# Mutating a minibinder against Acetobacter single-stranded DNA-binding protein

The target was single-stranded DNA-binding protein from Acetobacter.

Target sequence: MMSGSVNRVILIGNLGADPVLATRDDIDMRTASFPLATSESWSDSGSGRRKQKREWHQVVCLDARVVRVVEHGCRKGAQVMIEGRLRTREWTDEQGVRAKRTEIVIDGPGCDLRVLEPARGGRPTRDRRRRRTPYADQ

Starting minibinder: NAFVDALKAVFGFSERAARRYERAYERAKRRRGADEVKAAWDRVVSAVRAGDNEAFSRAQEEFIEVVNEELRRQ

Co-folded model of the target and the binder:
Amino acid sequence: MMSGSVNRVILIGNLGADPVLATRDDIDMRTASFPLATSESWSDSGSGRRKQKREWHQVVCLDARVVRVVEHGCRKGAQVMIEGRLRTREWTDEQGVRAKRTEIVIDGPGCDLRVLEPARGGRPTRDRRRRRTPYADQ
Amino acid sequence: NAFVDALKAVFGFSERAARRYERAYERAKRRRGADEVKAAWDRVVSAVRAGDNEAFSRAQEEFIEVVNEELRRQ
Repeated sequence: MMSGSVNRVILIGNLGADPVLATRDDIDMRTASFPLATSESWSDSGSGRRKQKREWHQVVCLDARVVRVVEHGCRKGAQVMIEGRLRTREWTDEQGVRAKRTEIVIDGPGCDLRVLEPARGGRPTRDRRRRRTPYADQ
Repeated sequence: NAFVDALKAVFGFSERAARRYERAYERAKRRRGADEVKAAWDRVVSAVRAGDNEAFSRAQEEFIEVVNEELRRQ
């Protein structure tokens, strides 16, 4: 039975930092969160200059399958596509000052995350594949 | 607990995960110095309040590195 509302966000962007993963402690499921950057660019007809705008989004993953994808496939710089929902969280500090933050939550049916491009750099660990370090980089 | 609530709101942690990070944060303050560790957290909060998402990305990375280092120690 539909409520008549739609709350859906679809973004493609790059992780701005390694994901924060709450480690499993007993029976708690892990969560993963990360900042995601999206960018767009255009030419400013008034000045003729190329403009770029970057937007940052907080992404929080609660779905267990998605958390595993993030844990094994995402690091700073990776490109992902996400489908999630907006959620505003708030808290009050010890001085009574409120803060709030809107996040994109990936928490169940109708949500997803896919890795489109893994982060570059870094070598696989103990077992070298050869890739002669393609680039290792310097 | 206001700090725990903030961790849940900022990072999406469950209650249990937030309390685990709180304990690591308190240990980090004892090991590295309370002023330094609290300043790292204060930068996260300041970035959230300012709506400065780029500053948030840097601040959260610094803060999480401090706490994760403590979690890895034990």

All structures and binding effects described here were computed, and none was measured.

## 1. V10N

Binder Val10, in helix 1, rested against target Trp91 and hydrogen-bonded through its backbone to target Gln58. With asparagine there, predicted affinity fell sharply below that of the starting sequence, which remained the working design. The mutant could not be placed reliably on the target. A polar amide was probably a poor substitute for valine's methyl groups against an indole ring.

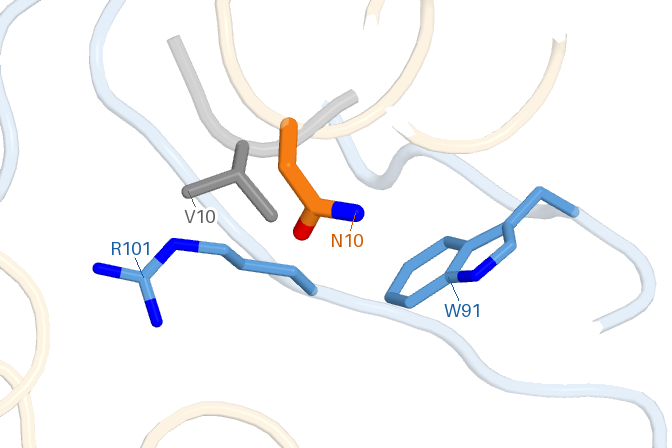
V10N beside target Trp91 and Arg101, with the old side chain gray, the new one orange and target residues blue. In every panel, a dashed line is a polar contact in that particular model; the text goes by what most predictions agree on, which may be fewer bonds.

## 2. N53Y

In helix 4, binder Asn53 lay against target Trp56 and hydrogen-bonded to its backbone. The tyrosine mutant was predicted to bind far more weakly, and its position was uncertain. The large ring likely could not reproduce a hydrogen bond made by a short amide.

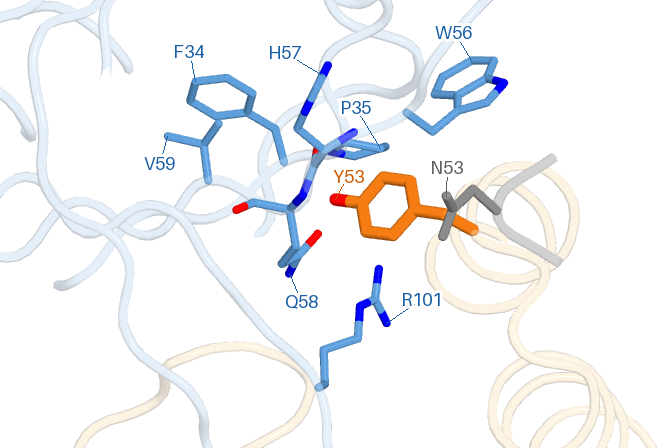
N53Y laid onto the working design's pose, near target Trp56, Gln58 and Arg101.

## 3. R16D

This mutation reversed the charge of binder Arg16 in helix 2, which touched target Asp25 and formed a salt bridge with target Asp26. Predicted affinity decreased. No dependable complex emerged, but a carboxylate would plausibly be repelled by this acidic loop.

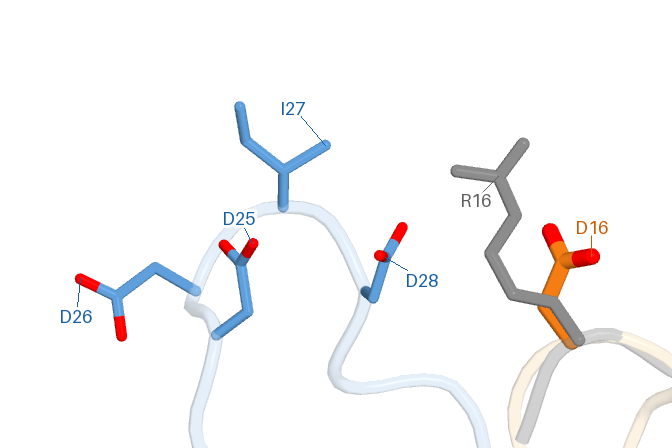
R16D with target Asp25, Asp26, Ile27 and Asp28.

## 4. A9V

Binder Ala9, in helix 1, set its methyl group against target Trp91. Valine lowered predicted affinity, so the working design kept alanine. The mutant's binding mode was unresolved, leaving no contacts to explain why the extra hydrophobic bulk hurt in this sequence.

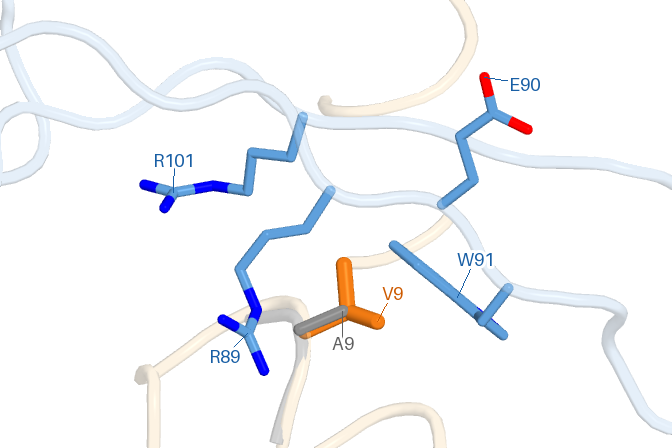
A9V with target Arg89, Glu90, Trp91 and Arg101.

## 5. E61D

From helix 4, binder Glu61 contacted target Ala17 and formed a salt bridge with target Lys76. Shortening it to aspartate caused a large decrease in predicted affinity and left the docking uncertain. Since the charge was unchanged, the likely problem was reach, as aspartate is one methylene shorter.

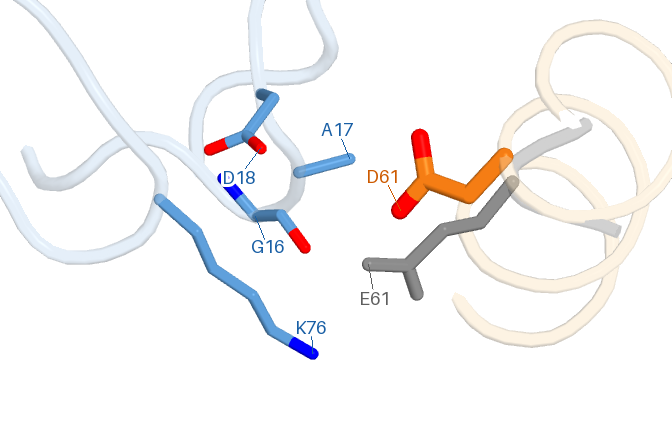
E61D superimposed on the working design's pose, near target Ala17 and Lys76.

## 6. A6L

Binder Ala6 was another helix 1 residue lying against target Trp91. With leucine, the binder was predicted to bind much more weakly, and no trustworthy arrangement was found. The helix may have sat too close to the indole here to fit a much larger side chain.

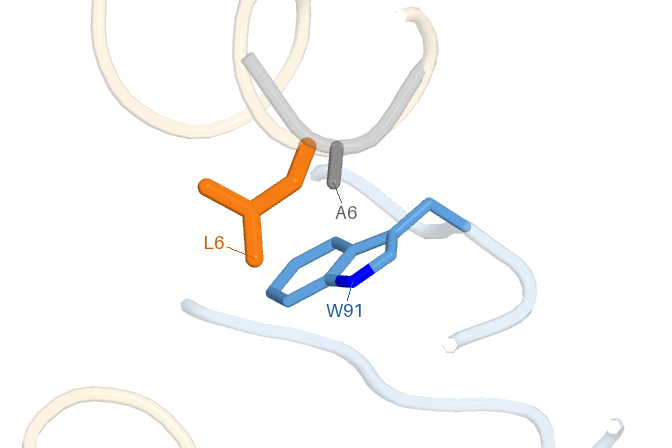
A6L beside target Trp91.

## 7. D5E

Binder Asp5, in helix 1, only grazed target Trp91. Glutamate left predicted affinity essentially unchanged and was not kept. It made the same glancing contact, while binder Arg16 stopped packing against target Asp25. Position 5 was probably too peripheral for the added length to matter.

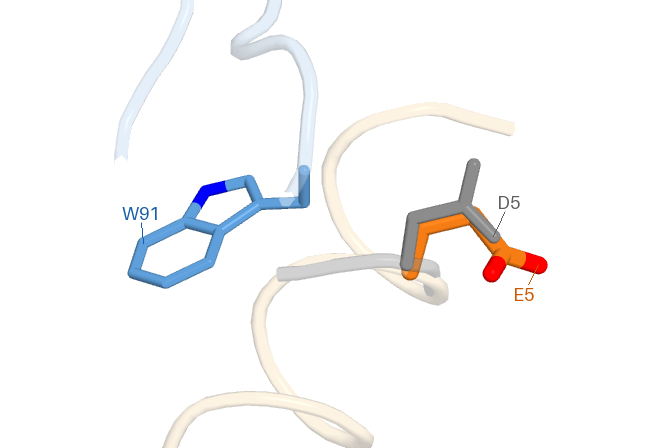
D5E beside target Trp91.

## 8. Q60R

Binder Gln60, in helix 4, lightly brushed target Ala17, Val20 and Pro35. Predicted affinity dropped steeply with arginine, and the mutant had no well-defined placement. A longer, charged side chain may have been hard to accommodate among these nonpolar neighbors, however light the original contacts were.

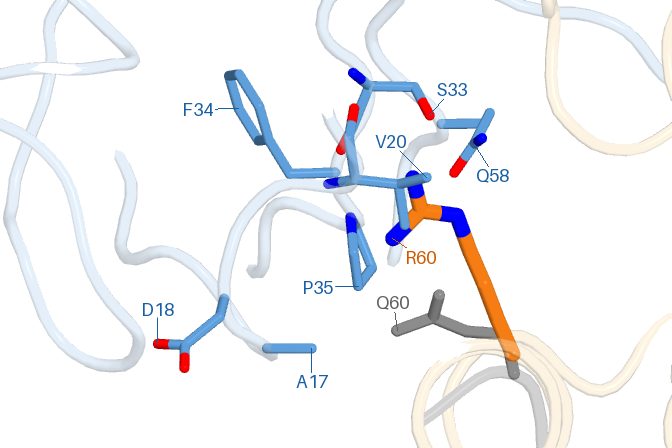
Q60R laid onto the working design's pose, near target Ala17, Val20 and Pro35.

## 9. V67L

Binder Val67, in helix 4, had no consistent contact with the target. The leucine mutant was predicted to bind more weakly. Its complex was uncertain and contacts did not explain the loss, though altered packing within the binder was one possibility.

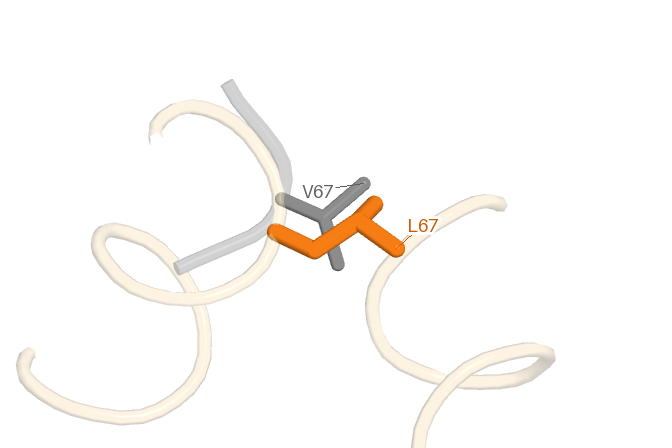
V67L, with no target residue close enough to be drawn.

## 10. A9H

Histidine replaced binder Ala9, the small helix 1 contact with target Trp91. A large decrease in predicted affinity followed, with no reliable model of the interface. The rigid, fairly polar imidazole may have fitted poorly beside the tryptophan.

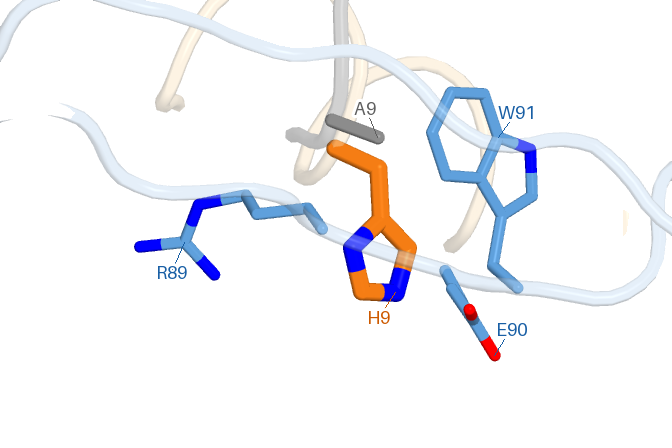
A9H with target Arg89, Glu90 and Trp91.

## 11. F56K

The ring of binder Phe56, in helix 4, lay against target Gln58 and Arg101. The lysine version was expected to bind far more weakly and could not be positioned with confidence. Aromatic faces pack well against flat amide and guanidinium groups. Lysine presumably gave up that packing while bringing a positive charge near the arginine.

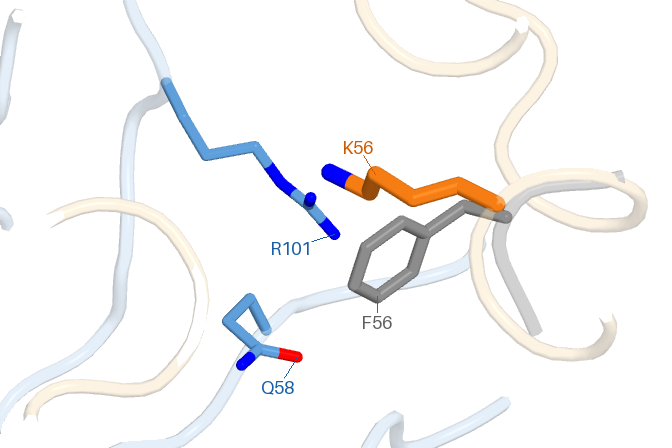
F56K superimposed on the working design's pose, with target Gln58 and Arg101.

## 12. I64F

Binder Ile64, in helix 4, made a hydrophobic contact with target Val20. Predicted affinity stayed about level with phenylalanine, and the working design retained isoleucine. The new ring still met target Val20, and binder Asn53 gained a hydrogen bond to target Arg101. However, binder Phe11 and Arg16 lost their packing against target Val20 and Asp25, respectively, so gains and losses may have cancelled.

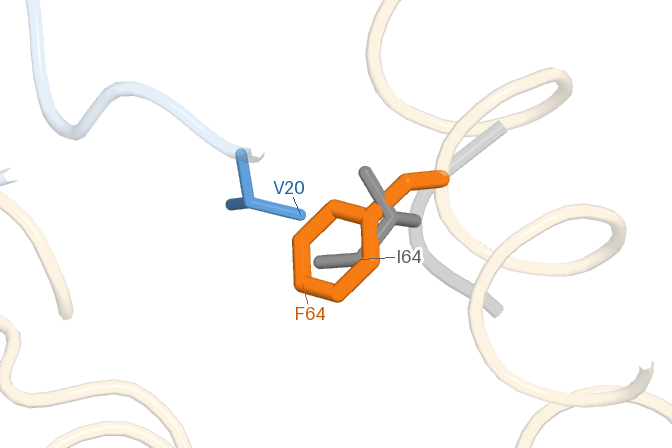
I64F beside target Val20.

## 13. V10Y

Tyrosine took the place of binder Val10, which touched target Trp91 and made a backbone hydrogen bond to target Gln58. Predicted affinity decreased greatly, and the binding geometry was unclear. Together with V10N, this suggested that the site needed a side chain both compact and nonpolar.

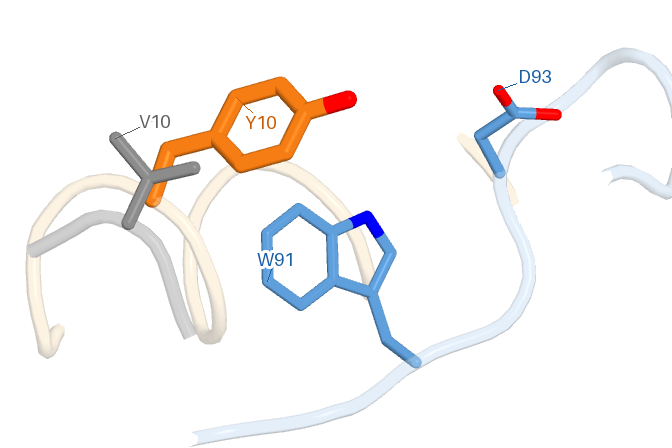
V10Y with target Trp91 and Asp93.

## 14. A9E

This mutation put a carboxylate where binder Ala9 had met target Trp91. The mutant was predicted to bind much more weakly and gave no dependable structure of the complex. Stripping water from a charged group beside the indole probably cost more than any attraction to nearby target Arg89 could repay.

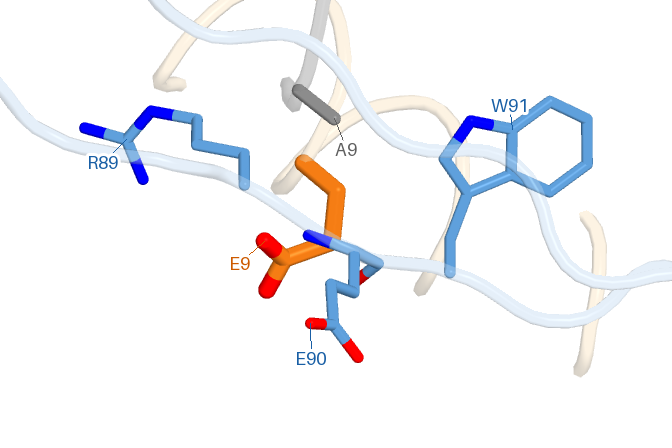
A9E with target Arg89, Glu90 and Trp91.

## 15. N53S

Binder Asn53, which contacted target Trp56 and hydrogen-bonded to its backbone, became the smaller serine. Predicted affinity fell a long way, and the placement was unreliable. Serine may have been too short to make the same bond. With tyrosine also disfavored, asparagine's particular length and amide geometry appeared to matter.

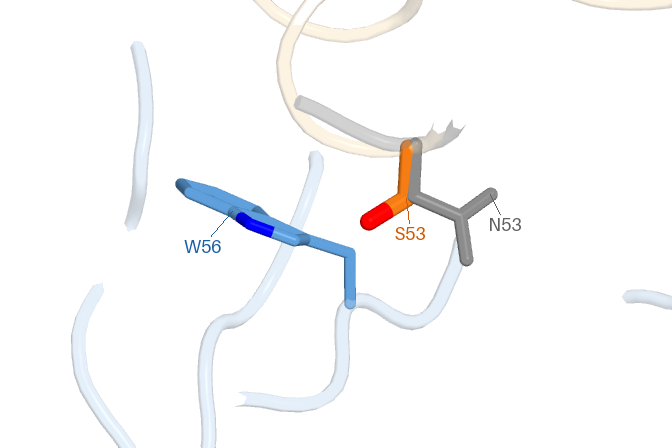
N53S laid onto the working design's pose, beside target Trp56.

## 16. R16K

Lysine preserved the charge of binder Arg16, the helix 2 partner of target Asp25 and Asp26. Predicted affinity decreased. The lysine formed no lasting contact with the target, suggesting that charge alone was insufficient. Arginine's longer reach and multiple hydrogen-bond donors probably suited the acidic loop better.

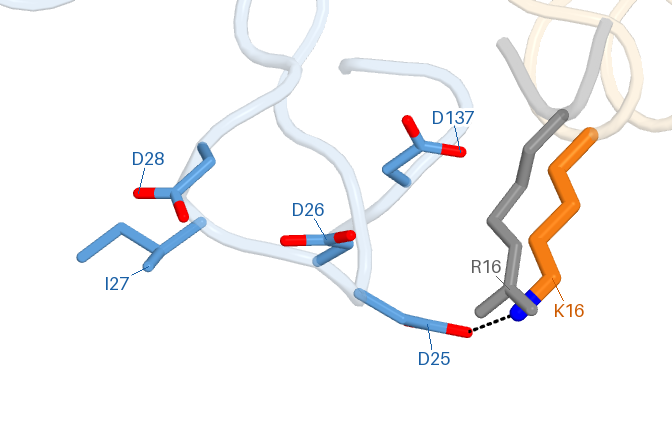
R16K with target Asp25, Asp26, Ile27, Asp28 and Asp137.

## 17. N68D

Binder Asn68, in helix 4, made no persistent contact with the target. The aspartate mutant was predicted to bind more tightly and became the working design. Binder Asp68 only skimmed target Thr133, and binder Arg16 lost its packing against target Asp25, so direct contacts did not explain the gain. Longer-range attraction to the target's arginine-rich tail may have contributed.

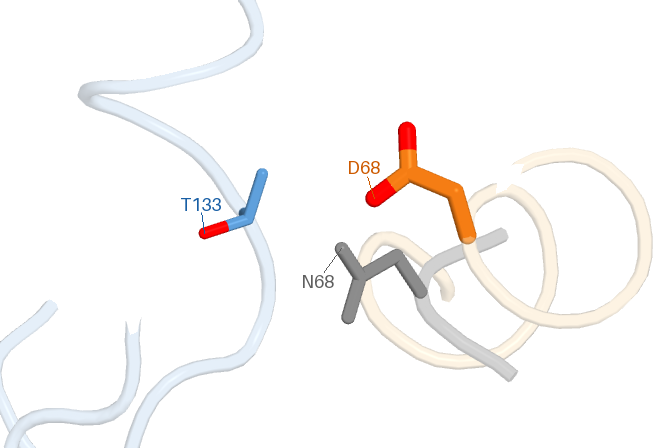
N68D beside target Thr133.

## 18. A9V

Valine again replaced binder Ala9 against target Trp91, this time in the working design carrying N68D. Predicted affinity increased greatly, and the mutation was carried forward. Binder Val9 packed against both Arg89 and Trp91 of the target. The backbones of binder Lys8 and Gly12 gained hydrogen bonds to target Arg89 and Thr31, respectively, and binder Val45 in helix 3 now reached target Trp91.

The branched side chain probably filled space beside the indole and helped seat the end of helix 1. The same mutation had lowered predicted affinity in mutant 4, which differed only at position 68. Its benefit therefore depended on N68D, although the contacts did not show how the two sites were coupled.

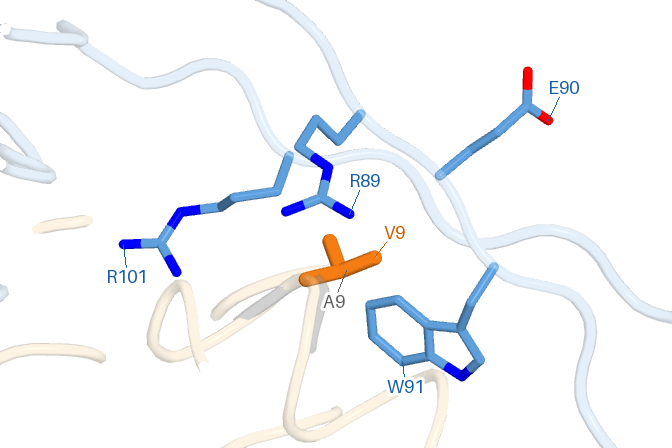
A9V with target Arg89, Glu90, Trp91 and Arg101.

## 19. E65W

In the working design, binder Glu65 of helix 4 formed a salt bridge with target Arg128. The tryptophan mutant was predicted to bind far more weakly and was set aside. Its ring lay against target Pro134, but the salt bridge was gone. Binder Gly12 also lost its hydrogen bond to target Thr31, and binder Val45 its contact with target Trp91. The new packing apparently could not make up for these losses.

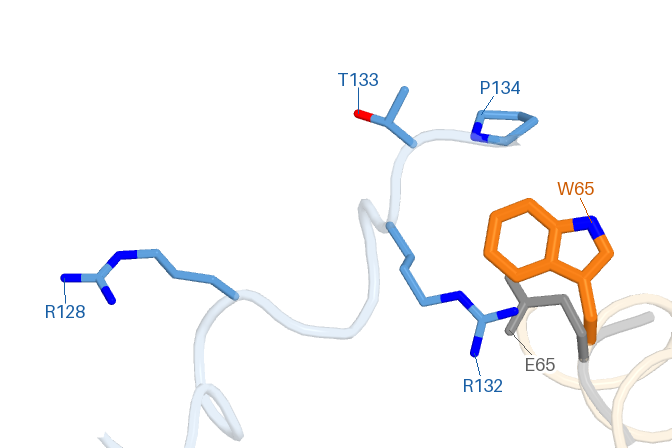
E65W with target Arg128, Arg132, Thr133 and Pro134.

## The resulting design and what the predictions favor

The best design overall carried N68D and A9V and was predicted to bind far more tightly than the start, with a confidently modelled interface.

Final sequence: NAFVDALKVVFGFSERAARRYERAYERAKRRRGADEVKAAWDRVVSAVRAGDNEAFSRAQEEFIEVVDEELRRQ

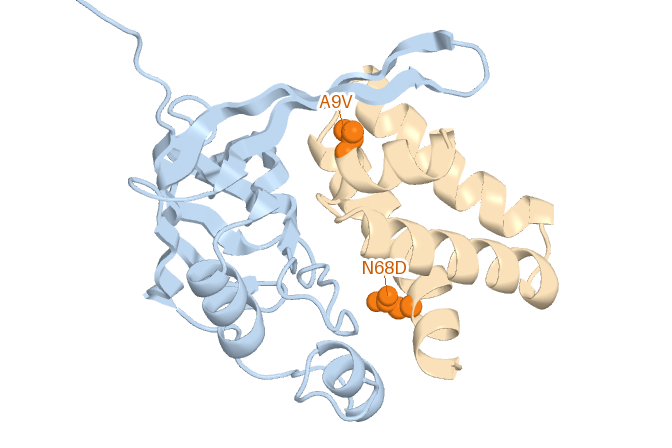
The whole final complex, with the target pale blue, the binder pale orange and the side chains changed by A9V and N68D as orange spheres.

The predictions favor compact, nonpolar side chains around target Trp91, supplied by binder Ala6, Val9, Val10, Val45 and Val48. Valine at position 9 was favored only alongside binder Asp68. Leucine at 6, histidine or glutamate at 9, and asparagine or tyrosine at 10 were all strongly disfavored. Backbone hydrogen bonds from the end of helix 1 and the following loop accompanied this patch, as did an untested salt bridge from binder Arg49 to target Asp93.

Along binder helix 4, the predictions favor asparagine at 53 for the backbone of target Trp56, phenylalanine at 56 against target Gln58 and Arg101, and a hydrophobic residue at 64 against target Val20, where isoleucine and phenylalanine fared alike. They also favor glutamates at 61 and 65 to reach target Lys76 and Arg128, and aspartate at 68 near the basic tail. In helix 2, arginine at 16 was preferred to lysine or aspartate, although it had no steady contact in the final model.

The changes to avoid, by these predictions, are shortening or removing salt-bridge partners, resizing binder Asn53, and adding positive charge at binder positions 56 or 60. Even conservative swaps such as E61D, R16K and V67L lowered predicted affinity.